# Substitutions at the interface of a minibinder for RNA 2',3'-cyclic phosphodiesterase

The starting design was a 94-residue minibinder that met its target, an RNA 2',3'-cyclic phosphodiesterase from Hydrogenothermaceae, through its second, fourth and fifth helices and two loops.

Target sequence: MEKRVFVGSFVDWKKLKKSYTDIKKDLSGVVSGSWVKPENFHITYKFLGNTKVEKINDILHILNKDFNKELEVNITLKGLGVFPNLDDPKVLFFKVLENEILKEIFLNLEEKLYSIGYKKEIKPFIPHITILRIKEVKQAQFVEKLKKYEEKLFLKQETITVNLIESILNPTGAVYKKLN

Starting sequence: NGFDFENLTPLQKEAVELFREHPELFREELVKEIKRMGLEGIDPDKVLNMSDEEFLDYFLRFRFISTEPGDEEIMEEMAEEFVERFKKELKKNQ

Folding the sequences together gives this model.
Amino acid sequence: MEKRVFVGSFVDWKKLKKSYTDIKKDLSGVVSGSWVKPENFHITYKFLGNTKVEKINDILHILNKDFNKELEVNITLKGLGVFPNLDDPKVLFFKVLENEILKEIFLNLEEKLYSIGYKKEIKPFIPHITILRIKEVKQAQFVEKLKKYEEKLFLKQETITVNLIESILNPTGAVYKKLN
Amino acid sequence: NGFDFENLTPLQKEAVELFREHPELFREELVKEIKRMGLEGIDPDKVLNMSDEEFLDYFLRFRFISTEPGDEEIMEEMAEEFVERFKKELKKNQ
Repeated sequence: MEKRVFVGSFVDWKKLKKSYTDIKKDLSGVVSGSWVKPENFHITYKFLGNTKVEKINDILHILNKDFNKELEVNITLKGLGVFPNLDDPKVLFFKVLENEILKEIFLNLEEKLYSIGYKKEIKPFIPHITILRIKEVKQAQFVEKLKKYEEKLFLKQETITVNLIESILNPTGAVYKKLN
Repeated sequence: NGFDFENLTPLQKEAVELFREHPELFREELVKEIKRMGLEGIDPDKVLNMSDEEFLDYFLRFRFISTEPGDEEIMEEMAEEFVERFKKELKKNQ
């Protein structure tokens, strides 16, 4: 009766697969953790968590009304970032360059989801695509290796869709399934 | 709805109690953490000056990293680290 869901946009992971493989090889020996499968690469607008089917239908109604088509956004992935910061690296991600259309998508989604009971996010929207959840790191060596990626262009993608996505935990990792 | 205190995790309950006992220091430590994380869009003066009720709602919804599926374990770890750092700072200021 419940599904673990988020609202997000997938990216063209096939164009990122070589860069992902190169980054993974380059960082071997200085970082370890849970690498994200390229087919799962996405931008998250809002993580909703375990959600009852009645609420899922409300969310799908919103998305089908206001987001039911390919959107021309022209996103650019350039550089690698780290959360929370380089002194305490926990998450490695592809940076998404500042994009006003993407910001408007986020703000519109926040307003629509607020109207059906979801509180608005209080942190700034920082679009990104997670590639590794870090467990162990040789911090100084890791930071040094990241310098080569600072200005690296990974992807330009003209269009995205906004989807309600189910996260299904399998023994082999997460599987993401579009619900619209 | 906001957070129901009875449905808070043990870590969240501990954090709320620490805030209630030391509200000014707790706010200051959260501002330091926000700066450490590079969250420049968050106004430190608003965090320091919002009401206690607004602050608790804000803190309990605060994510130490991005809000994504799969980040839950990392977020819990960072929240635990924040609470432990706060306790150390509390001893220094007593």

Binder helix 2 lay against the target loop carrying P84, N85 and D88, and helix 4 ran beside target residues K119 to K123. The following binder loop crossed a strand surface that included target F6, T44, F47, H128 and R133, while helix 5 reached target R4, P84 and K90.

All structures were predicted, and every binding outcome was computed from them rather than measured. Each candidate was compared with its parent, the best design up to that point.

## L39Y/E68S/E81K

The first candidate, L39Y/E68S/E81K, was predicted to improve binding and became the parent. Binder L39, in a loop, had made no lasting contact, whereas tyrosine lay against target K123, P124 and I126. In helix 5, E81 had paired with target K90 but sat near the similarly charged D88; lysine formed a salt bridge with D88 instead. E68S gave up hydrogen bonds to target H128 and T130, leaving serine only grazing the surface. The added aromatic contact and new charge pairing were plausible benefits, though their effects could not be separated.

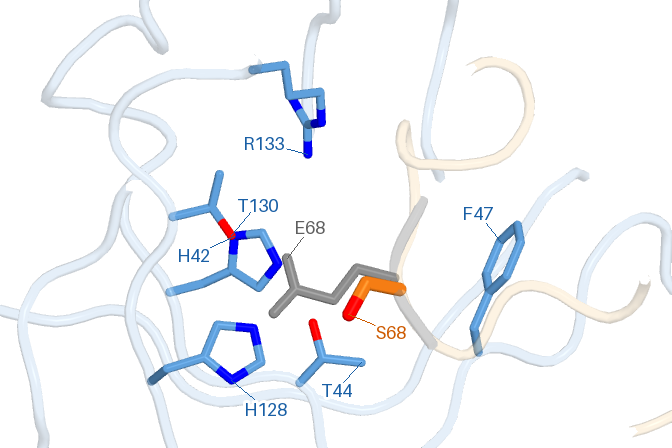
E68S is shown with the old side chain in gray, the new one in orange, and target residues including T44, H128 and T130 in blue. Only one of the repeated predictions is pictured each time, with dashes for its possible hydrogen bonds; some don't hold up in repeat predictions, and the text doesn't count them.

## S66P/M78L

Predicted binding improved again with S66P/M78L, and both substitutions were carried forward. Binder loop position 66 still rested on target F47, and position 78 in helix 5 on target P84. Nearby, binder E77 gained contact with target K90, while binder E72 lost contact with target F47. Proline may have stiffened the loop, and leucine offered a less flexible nonpolar side chain, but the contacts themselves explained little.

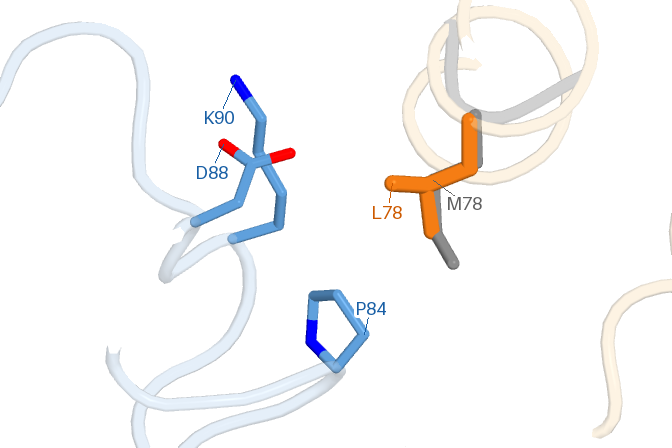
M78L is shown with target P84, D88 and K90.

## G2R/Y58F/E72W

G2R/Y58F/E72W was predicted to impair binding severely and was discarded. In the parent, binder G2 had brushed target K119, Y58 in helix 4 had leaned on target I122, and E72 in helix 5 had formed a salt bridge with target R4. The candidate could not be placed reliably on the target, so its contacts were unknown. Tryptophan could not have supplied that salt bridge, but any of the substitutions might have contributed.

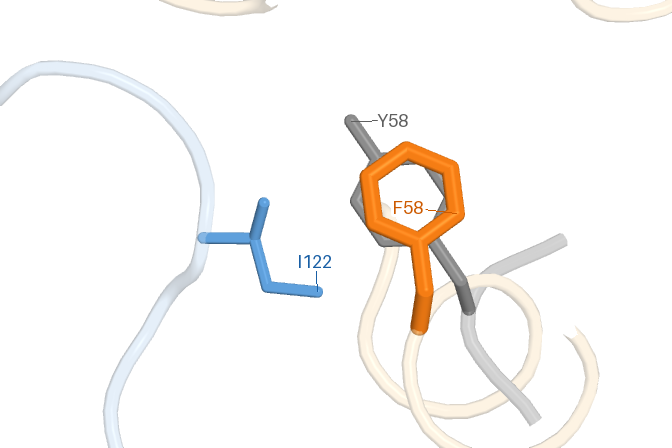
Y58F is shown beside target I122.

## N1Y/P69M

A large loss in predicted binding followed N1Y/P69M, leaving the parent in place. Binder P69 had nestled among target F6, T44 and F47, with its backbone hydrogen-bonded to target R133. Methionine lay instead against target F83, K123 and I126 in an altered pose, suggesting that the compact proline ring had helped seat the loop. At the binder's N terminus, tyrosine lost the contact that asparagine had made with target Y118.

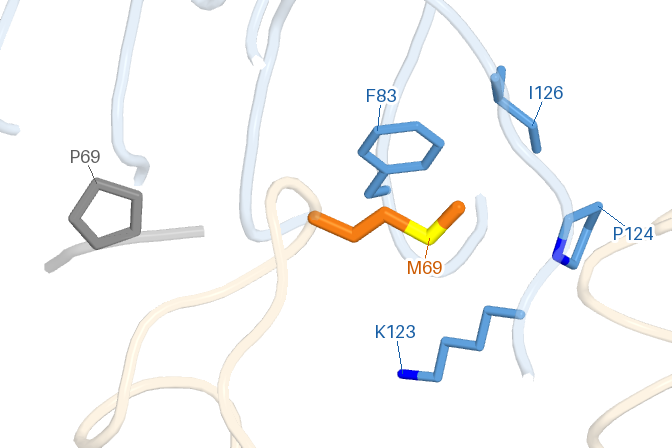
P69M is shown near target F83, K123, P124 and I126, with the old binder superimposed on the new pose.

## D57E/R63M

D57E/R63M, both in helix 4, was predicted to improve binding and supplied the next parent. The longer glutamate preserved the salt bridge between binder position 57 and target K119. Binder R63 had placed a positive charge near target K123, whereas neutral methionine made no persistent contact. A similar apposition of binder R61 and target K119 also disappeared. Reduced repulsion from this lysine-rich loop was therefore a reasonable explanation.

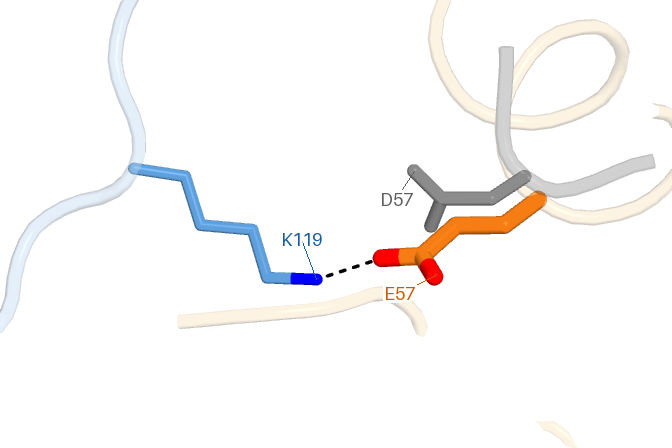
D57E is shown beside target K119.

## Y58F/N93Q

Y58F/N93Q left predicted binding essentially unchanged and was not adopted. Phenylalanine at binder position 58 rested on target I122 as tyrosine had, suggesting that the hydroxyl added little. Position 93, at the end of helix 5, stayed clear of the target with either amide.

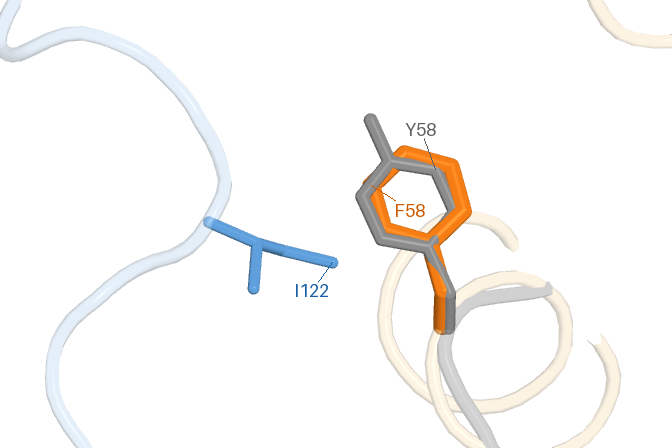
Y58F is drawn with target I122.

## Y58F/E80Q

With Y58F/E80Q, predicted binding was again about level, and the parent was retained. The binder's ring still met target I122. Position 80 in helix 5 had no regular partner on the target before or after its charge was removed.

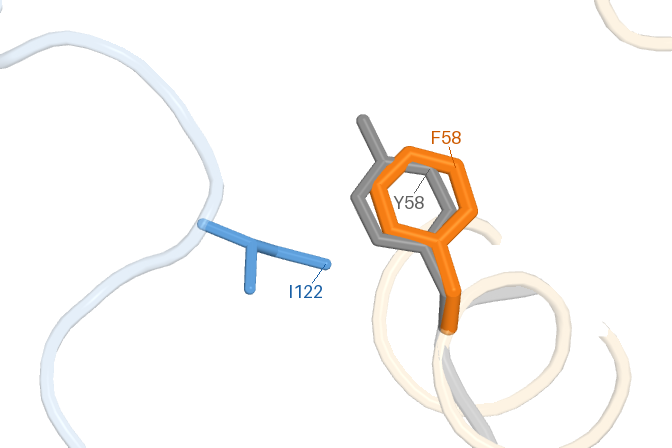
The close-up shows Y58F and target I122.

## D52E/Y58F

No appreciable change in binding was predicted for D52E/Y58F, which was set aside. Neither acidic side chain at position 52 in helix 4 engaged the target, and the binder's aromatic contact with target I122 persisted.

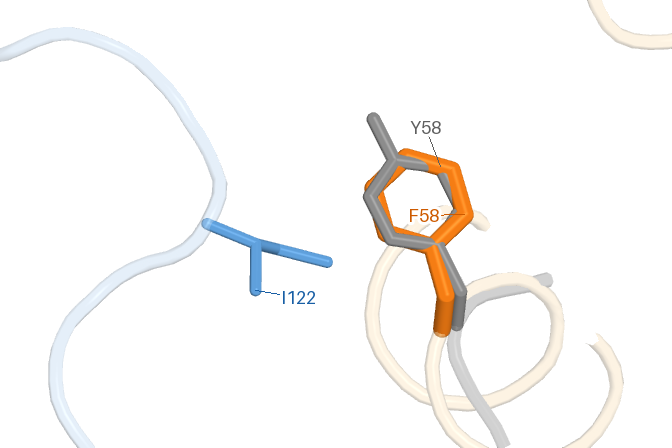
Target I122 is shown next to the Y58F substitution.

## S51P/Y58F

S51P/Y58F also matched the parent in predicted binding and did not replace it. Binder loop position 51 remained outside the interface, while F58 kept its place on target I122. Taken together, these neutral pairings suggested that Y58F was tolerated and that the earlier loss with G2R/Y58F/E72W arose from one or both of its other substitutions.

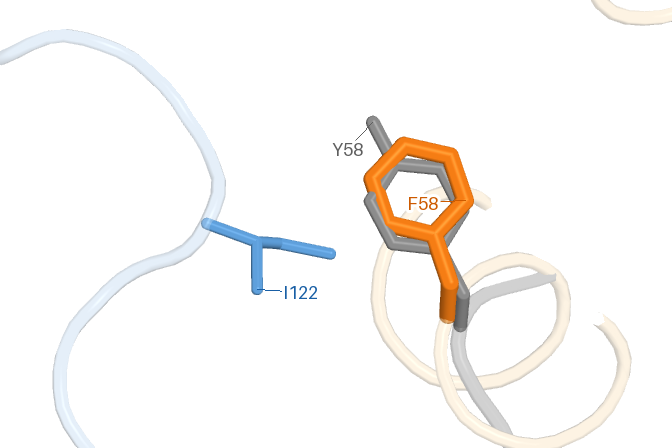
Both side chains of Y58F are shown with target I122.

## R36N/I74F

R36N/I74F was predicted to impair binding and was rejected. Position 36 in binder helix 2 kept its backbone hydrogen bond to target N85. In helix 5, I74 had fitted against target K90, V91 and R133; phenylalanine retained K90 and V91 but exchanged R133 for F83 and P84. Binder F62 and P69 also gained contacts, with target I122 and Y176 respectively. These additions evidently did not compensate, perhaps because the ring fitted less well or because a positive charge had been removed near target D88.

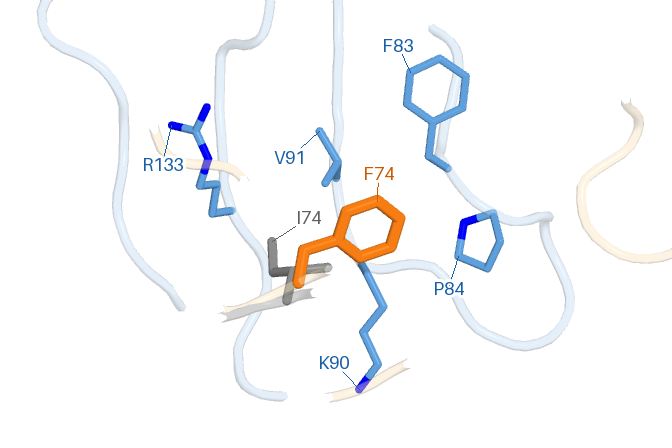
I74F is shown among target F83, P84, K90, V91 and R133.

## F62Y/E72T

Predicted binding fell sharply with F62Y/E72T, and the parent stood. Tyrosine at position 62 in helix 4 preserved both the packing and the backbone hydrogen bond with target K123. Short, uncharged threonine at binder position 72, however, scarcely reached target R4, and binder R36 lost its hydrogen bond to target N85. The missing salt bridge was the likeliest cause, consistent with the result for the candidate containing E72W, although neither substitution at 72 was tested alone.

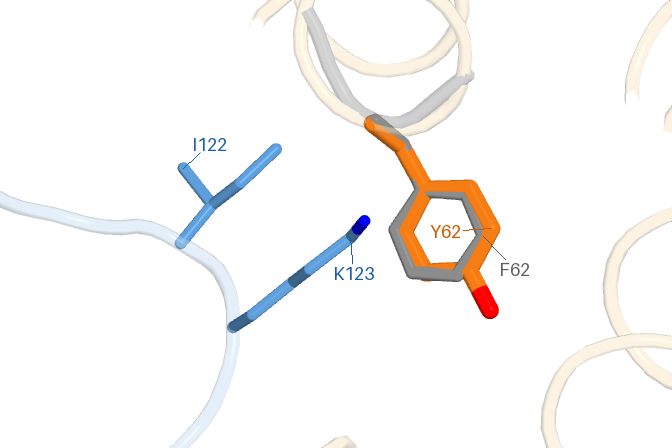
F62Y is shown beside target I122 and K123.

## M37V/E57V/L78K

M37V/E57V/L78K was predicted to impair binding and went no further. Valine at position 37 in helix 2 still touched target P84, but valine at binder position 57 abandoned the salt bridge with target K119. L78K replaced a nonpolar contact with target P84 by a positive charge near target K123. Binder R36 took over from K81 as the partner of target D88, and binder I42 left target P124. Poorer charge matching probably contributed.

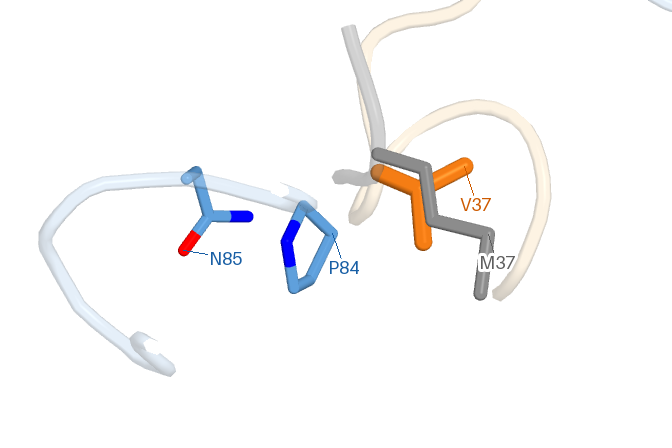
M37V is shown with target P84 and N85.

## N1Q/Y39F

Binding was predicted to remain much the same with N1Q/Y39F, so neither substitution was kept. Binder N1 had skimmed target G117, Y118 and K119, while glutamine settled against Y118. Binder F39 met the same target K123, P124 and I126 as tyrosine, implying that the ring mattered more than its hydroxyl.

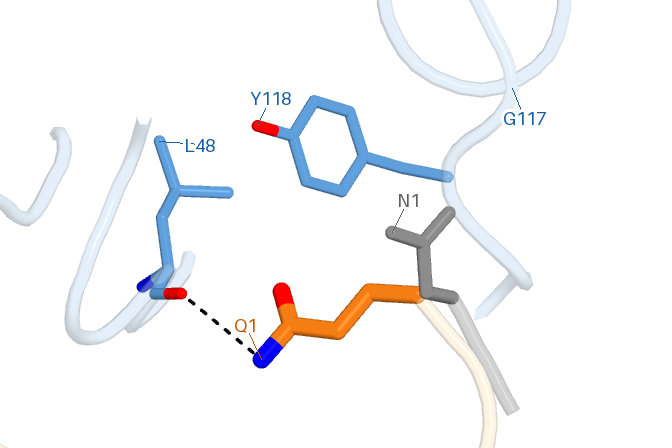
N1Q is shown near target L48, G117 and Y118.

## P69Q/K81R

P69Q/K81R was predicted to impair binding greatly and was dropped. Binder R81 maintained the salt bridge to target D88 and, like lysine, stayed near the positive target K90. Glutamine at binder position 69, however, left target F6, T44 and F47 for F83, and the backbones of binder residues 69 and 70 lost their hydrogen bonds to target R133. New contacts with target N85, G117 and E121 did not offset this. As with P69M, replacement of the proline appeared to have unseated the loop.

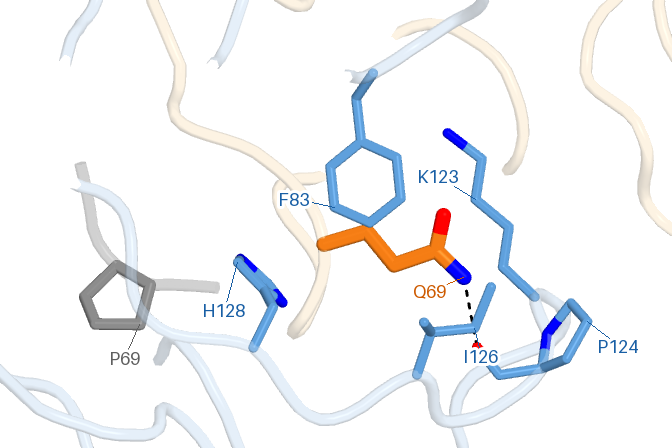
P69Q is shown with target F83, K123, P124, I126 and H128, with the old binder overlaid on the new pose.

## Y58R/L78I

For Y58R/L78I, the prediction was a marked impairment of binding, and the parent was kept. Binder R58 still contacted target I122, but it replaced an aromatic ring with a positive charge beside a lysine-rich loop. Isoleucine at binder position 78 lost contact with target P84, possibly because branching close to the backbone changed its reach. Either substitution could have been responsible.

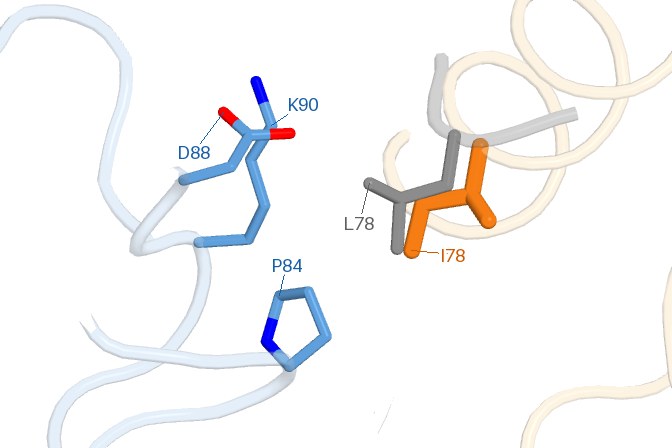
L78I is shown with target P84, D88 and K90.

## I42V/L78F

I42V/L78F was predicted to impair binding and was not carried forward. Shortening binder loop residue I42 removed its contact with target P124 and left only a glancing approach to target I122. Binder F78 kept target P84 and added K90. The loss might have reflected insufficient reach at 42 or excess bulk at 78.

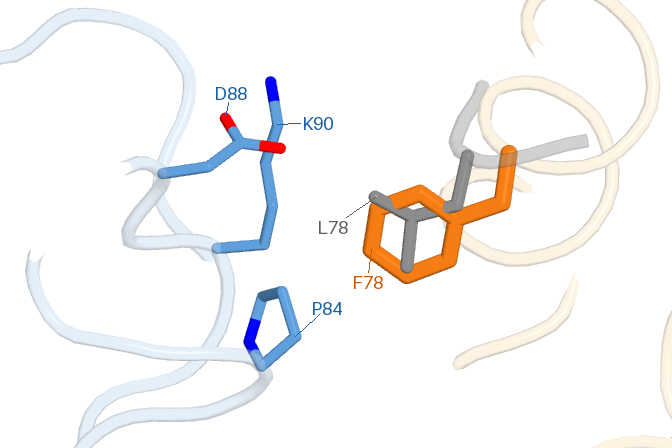
L78F is drawn alongside target P84, D88 and K90.

## N1R/S68P

Weaker binding was predicted for N1R/S68P, which was rejected. Arginine moved the binder's first residue from light contact with target G117 to K119 into the vicinity of the similarly charged target K55. Binder S68 donated or accepted a hydrogen bond with target H128 in this parent, whereas proline only brushed target T44, H128 and T130. Repulsion and the lost bond may have outweighed new contacts with target F83 and K123 elsewhere.

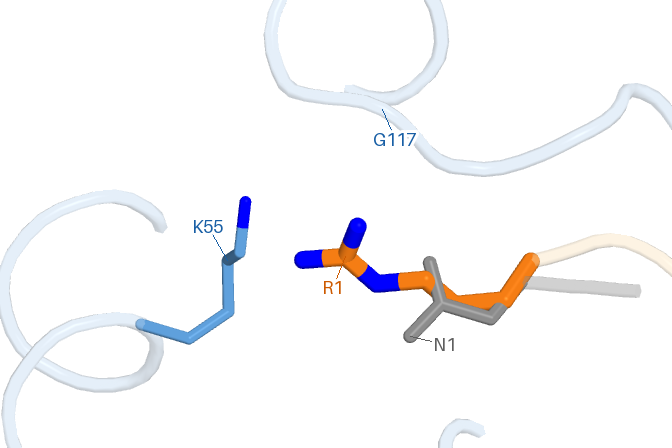
N1R is shown with target K55 and G117.

## The resulting design and the target's preferences

The best design overall carried L39Y/D57E/R63M/S66P/E68S/M78L/E81K. It was predicted to bind far better than the starting design, and its interface was modelled with confidence.

Final sequence: NGFDFENLTPLQKEAVELFREHPELFREELVKEIKRMGYEGIDPDKVLNMSDEEFLEYFLRFMFIPTSPGDEEIMEELAEKFVERFKKELKKNQ

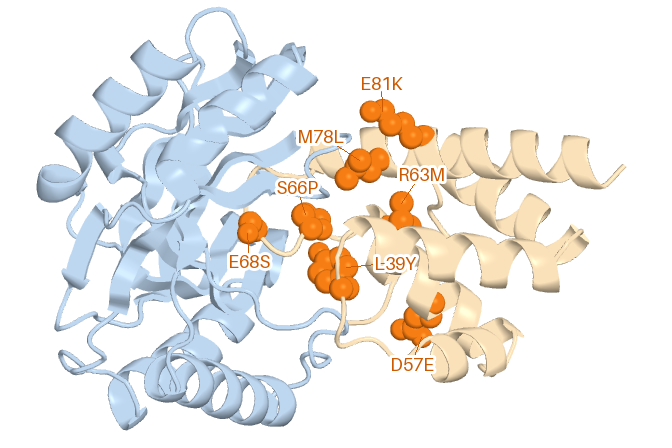
The final complex is shown with the target in pale blue, the binder in pale orange, and side chains that differ from the start as orange spheres.

Because substitutions were made in groups, preferences at single positions remained inferences. The predictions most strongly favored proline at binder position 69 against target F6, T44 and F47, and an acidic side chain at 72 opposite target R4. The surrounding binder loop held target R133 through the backbones of 69 and 70 and the carboxylate of D71, with P66 on target F47 and S68 hydrogen-bonded to target H128.

Along the target loop from K119 to I126, the predictions favored an acid at binder position 57, aromatic rings at 39 and 58, isoleucine at 42 and an uncharged residue at 63. Tyrosine and phenylalanine appeared interchangeable at 39 and 58, while binder R61 and F62 supplied packing and hydrogen bonds. Around target P84 to V91, the preferred binder had medium-sized nonpolar residues at 37, 74 and 78, with E77 paired to target K90 and K81 to target D88.

The predictions argued against replacing binder P69, removing the acids facing target R4 and K119, or adding positive charge beside target lysines without an acidic partner. Candidates with larger aromatic side chains at binder positions 74 or 78 also fared worse, despite the new contacts those rings made.